Scientist: An arginine offers its positive charge beside a largely hydrophobic patch on our target, a SUF system NifU family Fe-S cluster assembly protein from Candidatus Saccharibacteria.

The target sequence is: MYDEVLIEHNLHPAYKGEIEGVEPIKLVNASCGDELKIYLRVEGGRILDGRFLGNGCAIALASADLFIASIRGRKLEEVAEMAIEFKKMILGQEAKMEELGVAKAMNCVSRMPARVKCAELAWKSVESLGGAES

Our starting minibinder, 78 residues long, is: NKISKKELLKLLKETMKKVKELFKKVQAGENDEAARLRMYGDQLEEYIGFAQALFPDDKEIDAILKEAERLLKIAKAQ

In silico complex, binder last:
């Protein structure tokens, strides 16, 4: 059963849009045709603002909005850890749910294996933030 | 703001209409529409789930879901 928080973020997204002057991270799920643009403003290693645009299934778009909602104000290293825990959660593995904030609303995807790639798409943008060796 | 029953019913009916239209095109040999049919089928499946979560035991919703489920089966067969 879908979480009401997930439904709200799909139907009334809080972070739909773009950020002027920010180049988006472009993400595509070729198997189902989901497309996302993730706009992140990062200063001093911290996420200050985020927006997204996209076309895709309800799960992908809800996940994008919840992703932005959950990472705002967090340090990049924390976001990297959240991405790991998010992946565990949607695969039905034991995850530190308290670290995910509102993104835990996507937990129902653990019972929907066909939707895993939809739910993770936005979170793959974290890979583009990882220049971690410096 | 939470979604209203009226808003969800509108989304359900619009998606169901689109699935019907695309199925007719695929039956008529427009094979490039099969991917679009599957895409709207995925959307229909999600909206069915939203309706069940938000409005359980609602007679009007339940009646519409019977036809929505039939259309979903058609879309998934593509």
């Amino acid at each position: 059963m879908y979480d009401e928080v997930l439904i709200e973020h799909n139907l009334h997204p809080a972070y739909k849009g773009e950020i002027e002057g920010v180049e988006p991270i472009k993400l595509v799920n070729a198997s189902c045709g989901d497309e996302l643009k993730i706009y992140l403003r990062v200063e001093g290693g911290r996420i200050l603002d985020g927006r997204f645009l996209g076309n895709g299934c309800a799960i992908a778009l809800a996940s994008a909005d919840l992703f932005i909602a959950s990472i705002r104000g967090r340090k990049l290293e924390e976001v990297a850890e959240m991405a790991i825990e998010f992946k565990k959660m949607i695969l039905g593995q034991e995850a530190k749910m308290e670290e995910l904030g509102v993104a835990k609303a996507m937990n129902c995807v653990s019972r929907m294996p066909a939707r895993v790639k939809c739910a993770e798409l936005a979170w793959k943008s974290v890979e583009s933030l990882g220049g971690a060796e410096s | 703001n939470k979604i209203s029953k009226k808003e969800l019913l509108k989304l359900l009916k619009e998606t169901m209409k689109k699935v019907k239209e695309l199925f007719k095109k695929v039956q008529a040999g427009e094979n490039d529409e099969a991917a679009r049919l599957r895409m709207y089928g995925d959307q229909l499946e999600e909206y069915i789930g939203f309706a069940q979560a938000l409005f359980p035991d609602d007679k009007e919703i339940d009646a519409i879901l019977k036809e929505a489920e039939r259309l979903l089966k058609i879309a998934k067969a593509q």

Colleague: All the structures and binding effects here come from computation rather than measurement. Each mutant changes the binder and is compared with the baseline, the best design so far.

Scientist: Binder Lys2, in the opening loop, grazes target His12. Is lysine 2 to leucine an upgrade for binding?

Colleague: No, it's a predicted downgrade. The mutant has no reliable placement on the target, and so faint an original contact doesn't explain why.

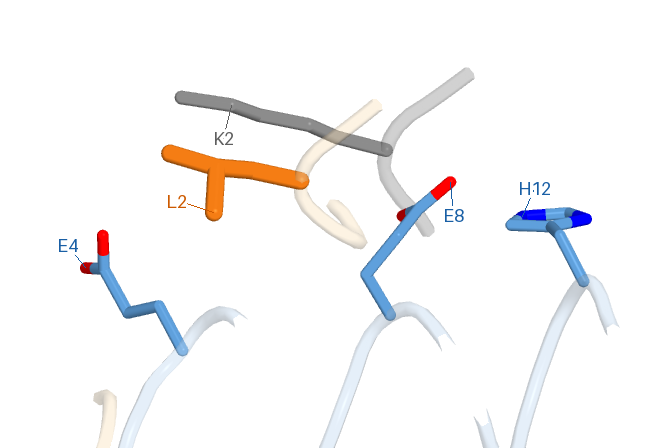
Lysine 2 to leucine near target Glu4, Glu8 and His12, with the old side chain gray, the new one orange and target residues blue. Throughout, dashed lines are the polar contacts of just the one model drawn; the text follows the consensus of the predictions, so the two can differ.

Scientist: Binder Glu7, in the first helix, also brushes target His12. Does lysine 2 to phenylalanine with glutamate 7 to threonine favour or disfavour binding?

Colleague: The pair disfavours predicted binding. The bound arrangement is uncertain, and neither change can be singled out.

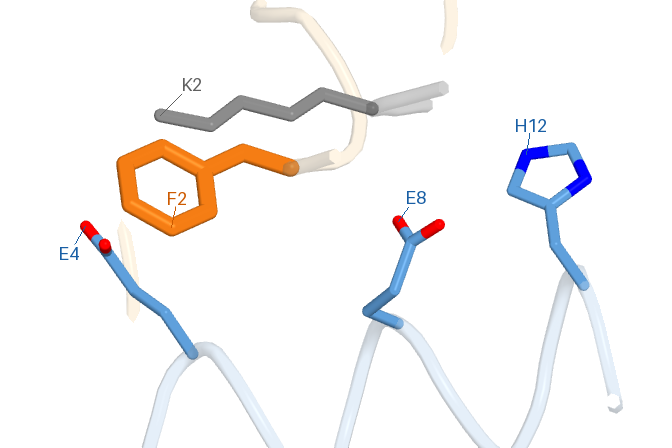
Lysine 2 to phenylalanine near target Glu4, Glu8 and His12.

Scientist: In the second helix, binder Glu46 lies against target Cys57, Ala58, Ile59 and Arg115. It hydrogen-bonds to the backbone of Ala58 and Ile59 and forms a salt bridge with Arg115. Could glutamate 46 to tryptophan, with glutamate 7 to leucine, boost binding?

Colleague: No, they're expected to reduce it. The new contacts are unclear, but a bulky indole probably can't replace a carboxylate that both accepts hydrogen bonds and pairs with arginine.

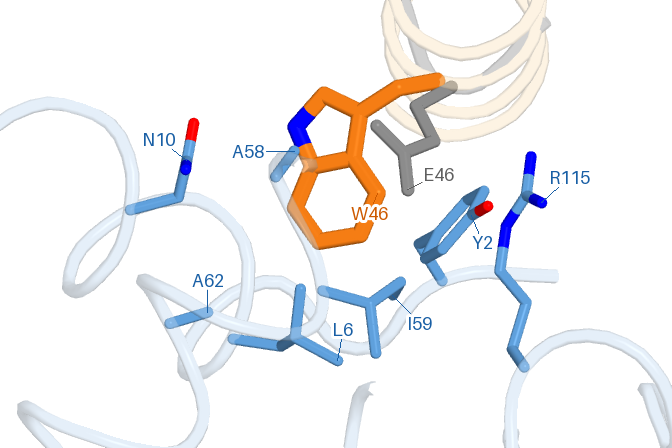
Glutamate 46 to tryptophan, overlaid on the baseline pose, near target Ala58, Ile59 and Arg115.

Scientist: A helical turn along, binder Phe50 nestles among target Tyr2, Leu6, Ile7, Asn10 and Ala58. Suppose we change phenylalanine 50 to tyrosine. Is the binder poorer?

Colleague: Yes, poorer in the prediction, with no dependable docking. Only a hydroxyl is added, so this mostly nonpolar pocket may lack room or a partner for it.

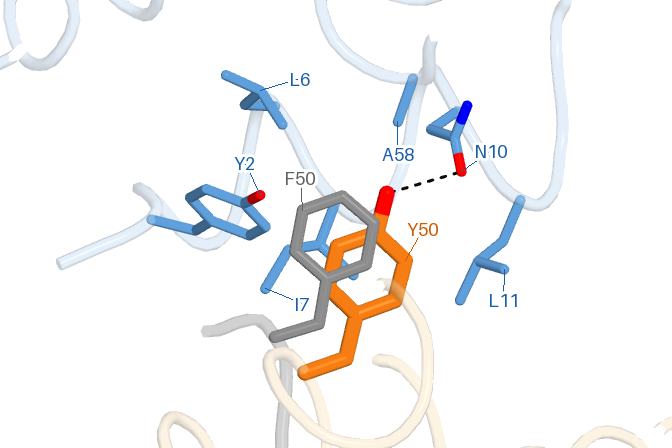
Phenylalanine 50 to tyrosine among target Tyr2, Leu6, Ile7 and Asn10.

Scientist: Binder Asn1, at the loop's tip, just reaches target Glu8 and His12. Does asparagine 1 to glutamine with phenylalanine 50 to asparagine strengthen or weaken binding?

Colleague: It's predicted to weaken it. The fit is unresolved, though a small amide would plausibly leave the ring's pocket underfilled.

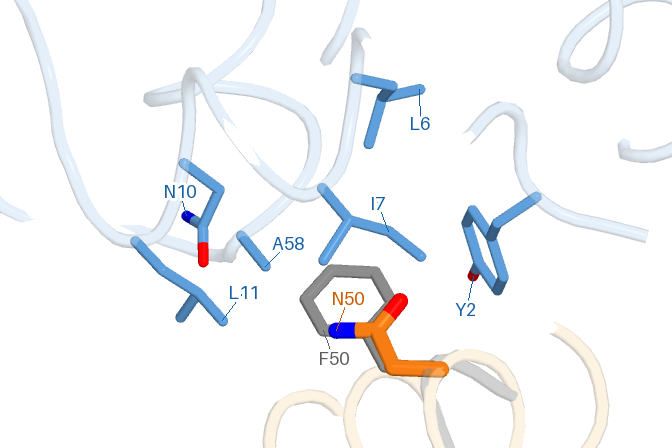
Phenylalanine 50 to asparagine, overlaid on the baseline pose, near target Tyr2, Leu6 and Ile7.

Scientist: Binder Leu54, further along the second helix, rests on target Glu4 and Ile7. Is phenylalanine 50 to leucine with leucine 54 to tyrosine an upgrade?

Colleague: No, a computed downgrade, without a convincing complex. An aromatic ring one turn away apparently doesn't substitute for one at position 50.

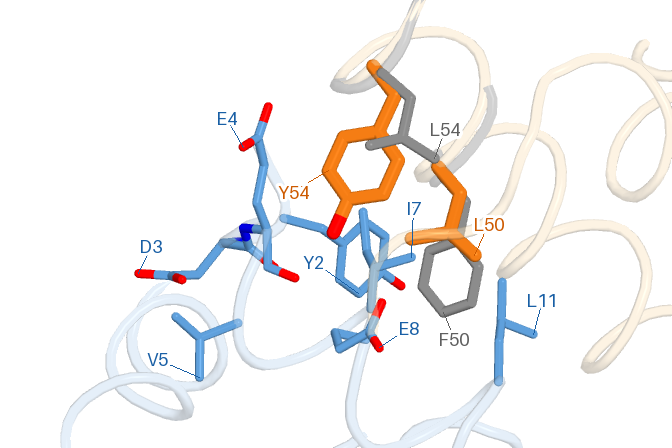
Phenylalanine 50 to leucine and leucine 54 to tyrosine, overlaid on the baseline pose, near target Tyr2, Glu4 and Ile7.

Scientist: Take glutamate 7 to leucine, beside target His12, with phenylalanine 50 to isoleucine in the pocket. Is binding favoured?

Colleague: It's disfavoured in the modelling, and the placement is doubtful. Hydrophobicity alone may not suffice, since branched isoleucine can't mimic a flat ring, though either change could contribute.

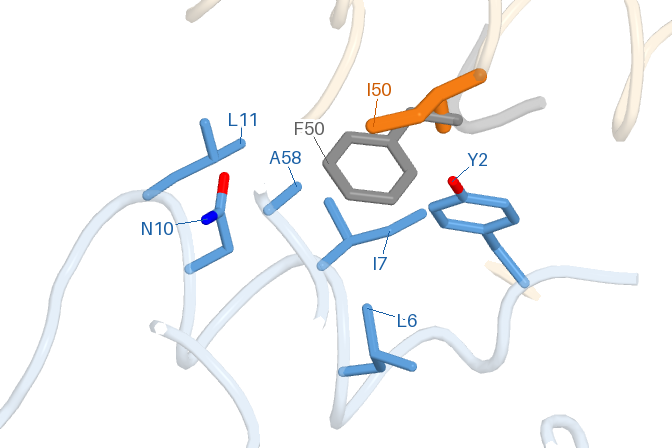
Phenylalanine 50 to isoleucine among target Tyr2, Leu6, Ile7 and Ala58.

Scientist: Could asparagine 1 to threonine, near target Glu8, and leucine 54 to lysine, against target Glu4 and Ile7, boost binding?

Colleague: No, predicted binding drops, and no trustworthy contacts emerge. Lysine might attract target Glu4, but perhaps covers Ile7 less well than leucine.

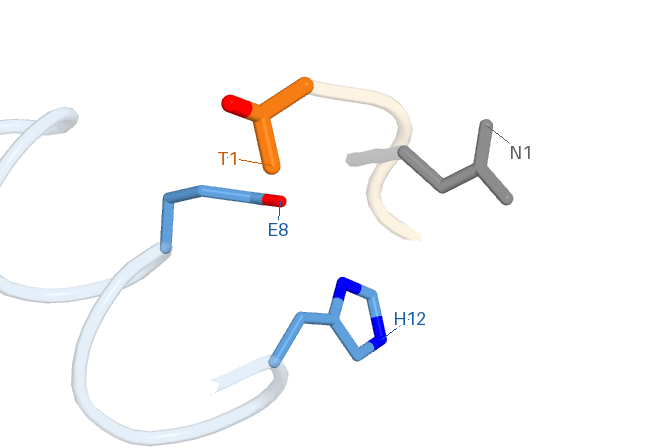
Asparagine 1 to threonine, overlaid on the baseline pose, near target Glu8 and His12.

Scientist: Suppose we have lysine 2 to glutamine, by target His12, and phenylalanine 50 to arginine in the pocket. A poorer binder?

Colleague: Yes, it's predicted to be poorer. Its position is uncertain, but burying a charge against target Leu6 and Ile7 would probably be costly.

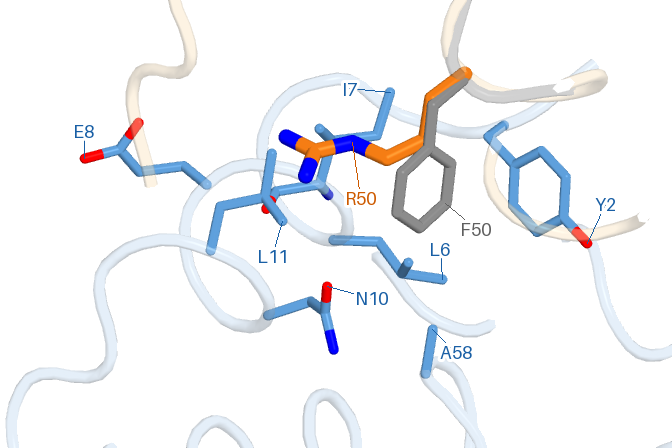
Phenylalanine 50 to arginine, overlaid on the baseline pose, near target Leu6, Ile7 and Asn10.

Scientist: Binder Ala53, in the second helix, touches target Met1. Does alanine 53 to methionine, with glutamate 46 to methionine at the salt bridge, strengthen or weaken binding?

Colleague: It's expected to weaken it, and the geometry is unclear. Methionine has roughly glutamate's reach, so the missing carboxylate is a plausible cause, as is crowding at position 53.

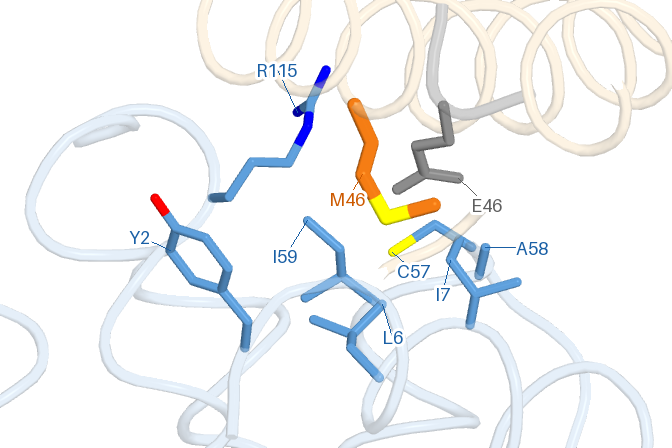
Glutamate 46 to methionine near target Cys57, Ala58, Ile59 and Arg115.

Scientist: Is lysine 2 to arginine, by target His12, with glutamate 46 to glutamine, by target Ala58, Ile59 and Arg115, an upgrade?

Colleague: No, a predicted downgrade, lacking a reliable fit. Glutamine can hydrogen-bond but is neutral, which suggests the charge matters, although the loop change clouds that reading.

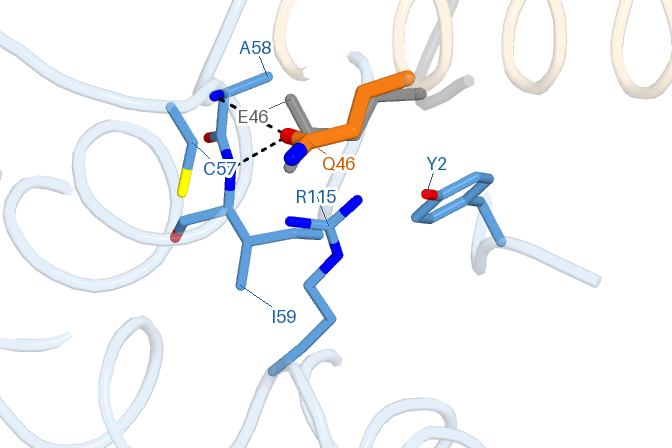
Glutamate 46 to glutamine near target Ala58, Ile59 and Arg115.

Scientist: Binder Asp42, in the second helix, leans on target Arg115 and forms a salt bridge with it. Does aspartate 42 to asparagine favour or disfavour binding?

Colleague: It favours predicted binding, and this mutant becomes the baseline. Asn42 stays against Arg115, with a hydrogen bond replacing the salt bridge. Binder Glu45 and Glu46 already pair with that arginine, so removing a neighbouring charge may ease repulsion among the acids.

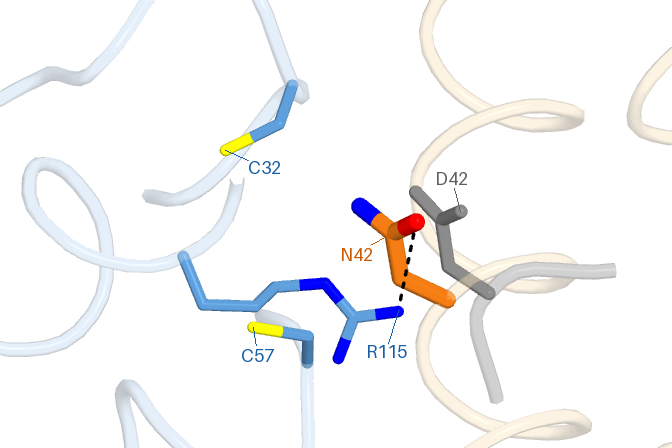
Aspartate 42 to asparagine near target Cys32, Cys57 and Arg115.

Scientist: In this baseline, binder Glu7 rests against target His12 and hydrogen-bonds to it. Could glutamate 7 to proline boost binding?

Colleague: No, computed binding falls sharply, with no clear docking. Proline can't make that side-chain bond and, lacking a backbone amide hydrogen, may disturb the first helix.

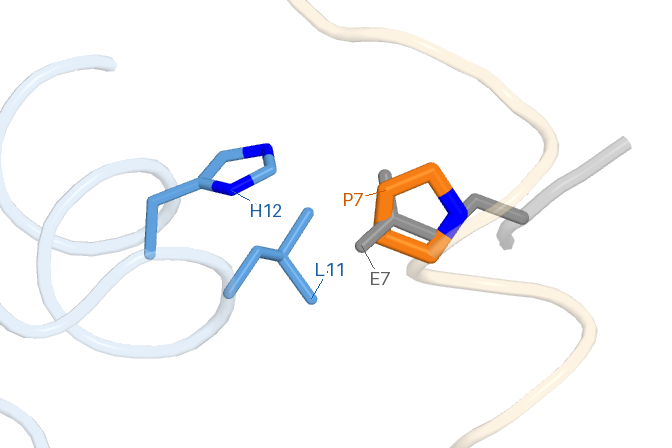
Glutamate 7 to proline near target Leu11 and His12.

Scientist: Suppose we have asparagine 1 to valine, near target Glu8 and His12, and alanine 53 to isoleucine, against target Met1. Is the binder poorer?

Colleague: Yes, far poorer in the prediction. The interface is unresolved, but a larger, branched side chain may not fit where alanine does.

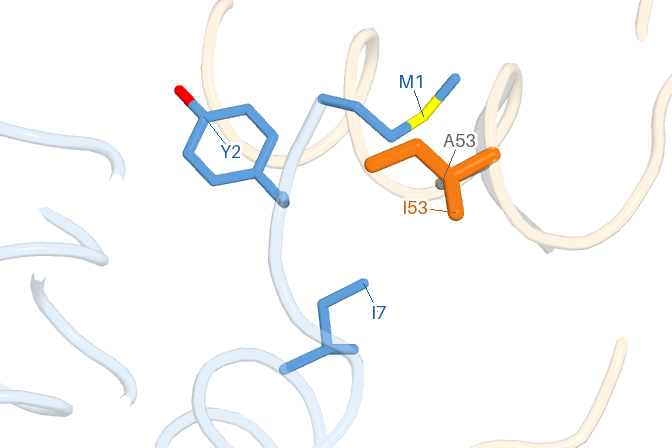
Alanine 53 to isoleucine, overlaid on the baseline pose, near target Met1, Tyr2 and Ile7.

Scientist: In the second helix, binder Gln43 hydrogen-bonds to the backbone of target Gly56, and binder Glu46 now also touches target Tyr2. Does glutamine 43 to valine with glutamate 46 to methionine strengthen or weaken binding?

Colleague: It's predicted to weaken it greatly, leaving no credible arrangement. Both replacements are nonpolar, so the hydrogen bonds to the target's backbone are presumably lost.

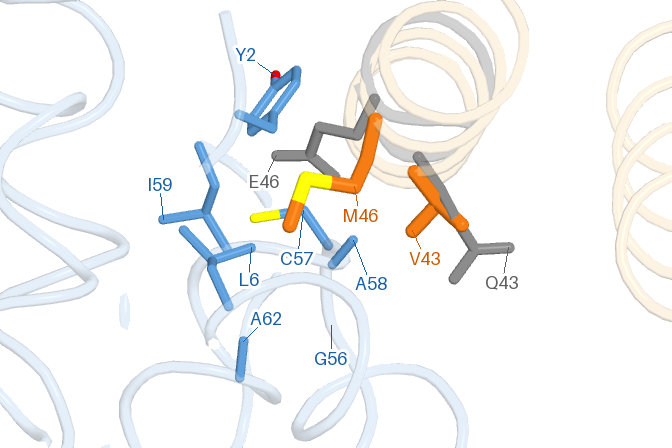
Glutamine 43 to valine and glutamate 46 to methionine, overlaid on the baseline pose, near target Gly56, Ala58 and Ile59.

Scientist: Binder Glu45 pairs with target Arg115, while binder Leu54 meets target Glu4 and Ile7. Is glutamate 45 to glycine with leucine 54 to histidine an upgrade?

Colleague: No, a large predicted downgrade, with uncertain contacts. Glycine gives up the salt bridge and may loosen the second helix, while histidine is probably a poorer partner for target Ile7.

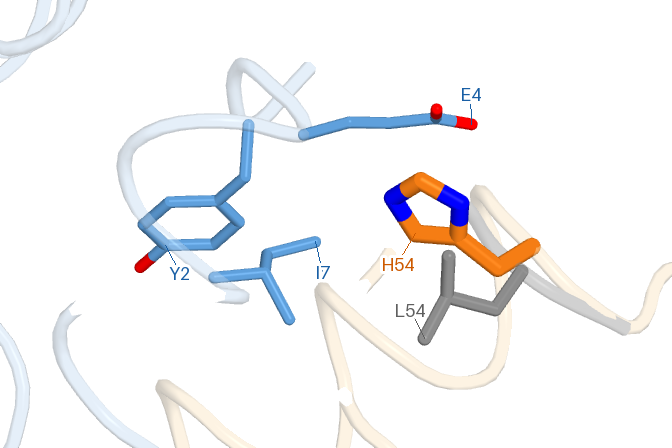
Leucine 54 to histidine, overlaid on the baseline pose, near target Tyr2, Glu4 and Ile7.

Scientist: Consider glutamate 46 to serine, at the target's backbone and Arg115, with phenylalanine 50 to glutamate in the pocket. Is binding favoured?

Colleague: It's strongly disfavoured in the modelling, and the mutant can't be placed reliably. Serine is short and neutral, and the new acid would likely face nonpolar surroundings.

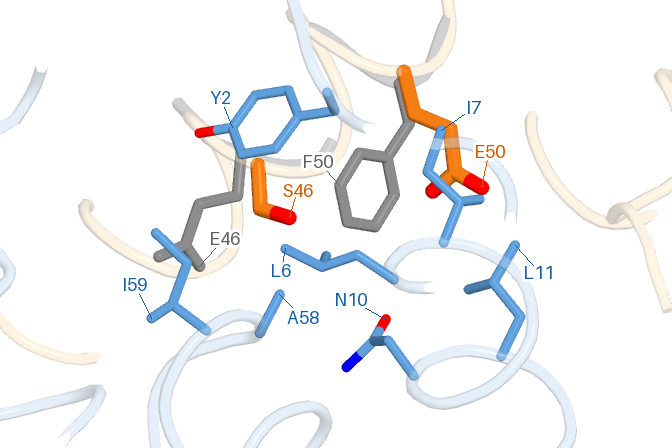
Glutamate 46 to serine and phenylalanine 50 to glutamate, overlaid on the baseline pose, near target Leu6, Ile7, Ala58 and Ile59.

Scientist: Binder Ile3, in the opening loop, contacts target Ile7 and Leu11. Could isoleucine 3 to valine boost binding, together with glutamate 46 to aspartate at that same backbone and arginine site?

Colleague: Yes, predicted binding rises greatly, and both changes join Asn42 in the baseline. Asp46 keeps the backbone hydrogen bonds and salt bridge and adds a hydrogen bond to target Tyr2. It leaves target Cys57, which binder Asn42 now touches. Val3 retains only target Leu11, which binder Phe50 now also reaches, and binder Glu7 lets go of target His12. The shorter acid may let the helix seat more closely, but neither change appears alone, so the credit can't be divided.

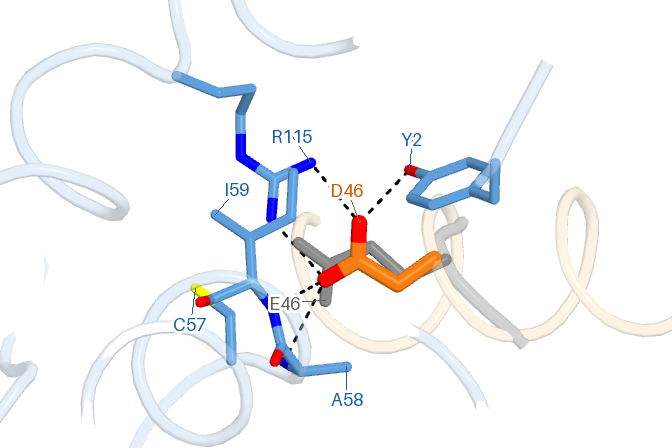
Glutamate 46 to aspartate near target Tyr2, Cys57, Ala58, Ile59 and Arg115.

Scientist: Binder Phe50 now has that extended pocket, and binder Leu54 touches only target Ile7. Suppose we have phenylalanine 50 to glutamate and leucine 54 to methionine. A poorer binder?

Colleague: Yes, predicted to be much poorer, with no dependable complex. Trading the ring for a charge in a nonpolar pocket seems the likelier cause, though methionine may contribute.

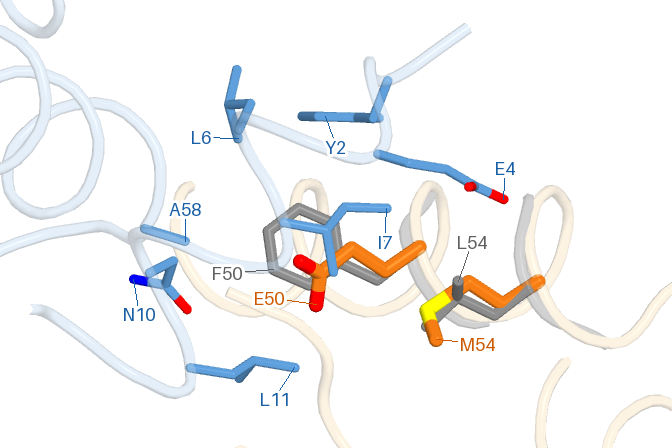
Phenylalanine 50 to glutamate and leucine 54 to methionine, overlaid on the baseline pose, near target Tyr2, Leu6, Ile7 and Leu11.

Scientist: Which design comes out best overall?

Colleague: The one carrying isoleucine 3 to valine, aspartate 42 to asparagine and glutamate 46 to aspartate. Its predicted binding is far better than the starting design's, and its interface is modelled with confidence.

Its sequence is: NKVSKKELLKLLKETMKKVKELFKKVQAGENDEAARLRMYGNQLEDYIGFAQALFPDDKEIDAILKEAERLLKIAKAQ

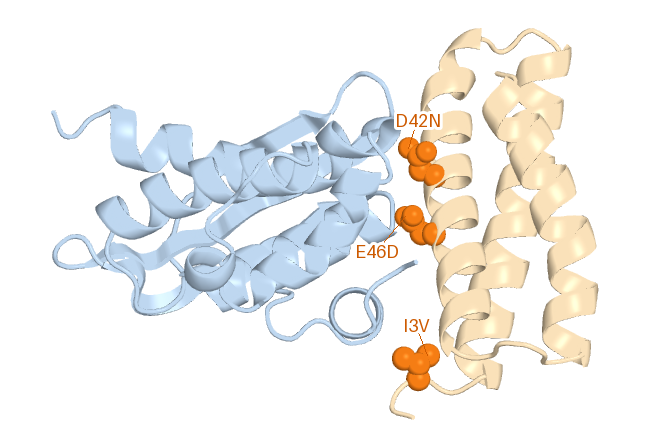
The whole final complex, with the target pale blue, the binder pale orange and side chains that differ from the start as orange spheres.

Scientist: So what does this target want from a binder?

Colleague: The predictions favour a helix with a polar anchor next to a hydrophobic one. The polar anchor is a carboxylate at binder position 46, aspartate in the best design, engaging target Tyr2, Arg115 and the backbone of Ala58 and Ile59. Beside that arginine, binder Glu45 adds a salt bridge, while neutral asparagine does better than aspartate at 42. Binder Arg38 and Gln43 hydrogen-bond to the backbone of target Ser31 and Gly56 respectively, and binder Met39 rests on that glycine.

The hydrophobic anchor is binder Phe50, among target Tyr2, Leu6, Ile7, Asn10, Leu11 and Ala58. Aliphatic side chains flank it, with binder Leu54 on target Ile7 and binder Val3 on target Leu11.

Many changes come in pairs, so individual blame is tentative. Still, the predictions argue against losing the charge at binder position 46, adding bulk at 53, making 54 polar, putting proline or glycine at helical contacts, or replacing Phe50, even with tyrosine.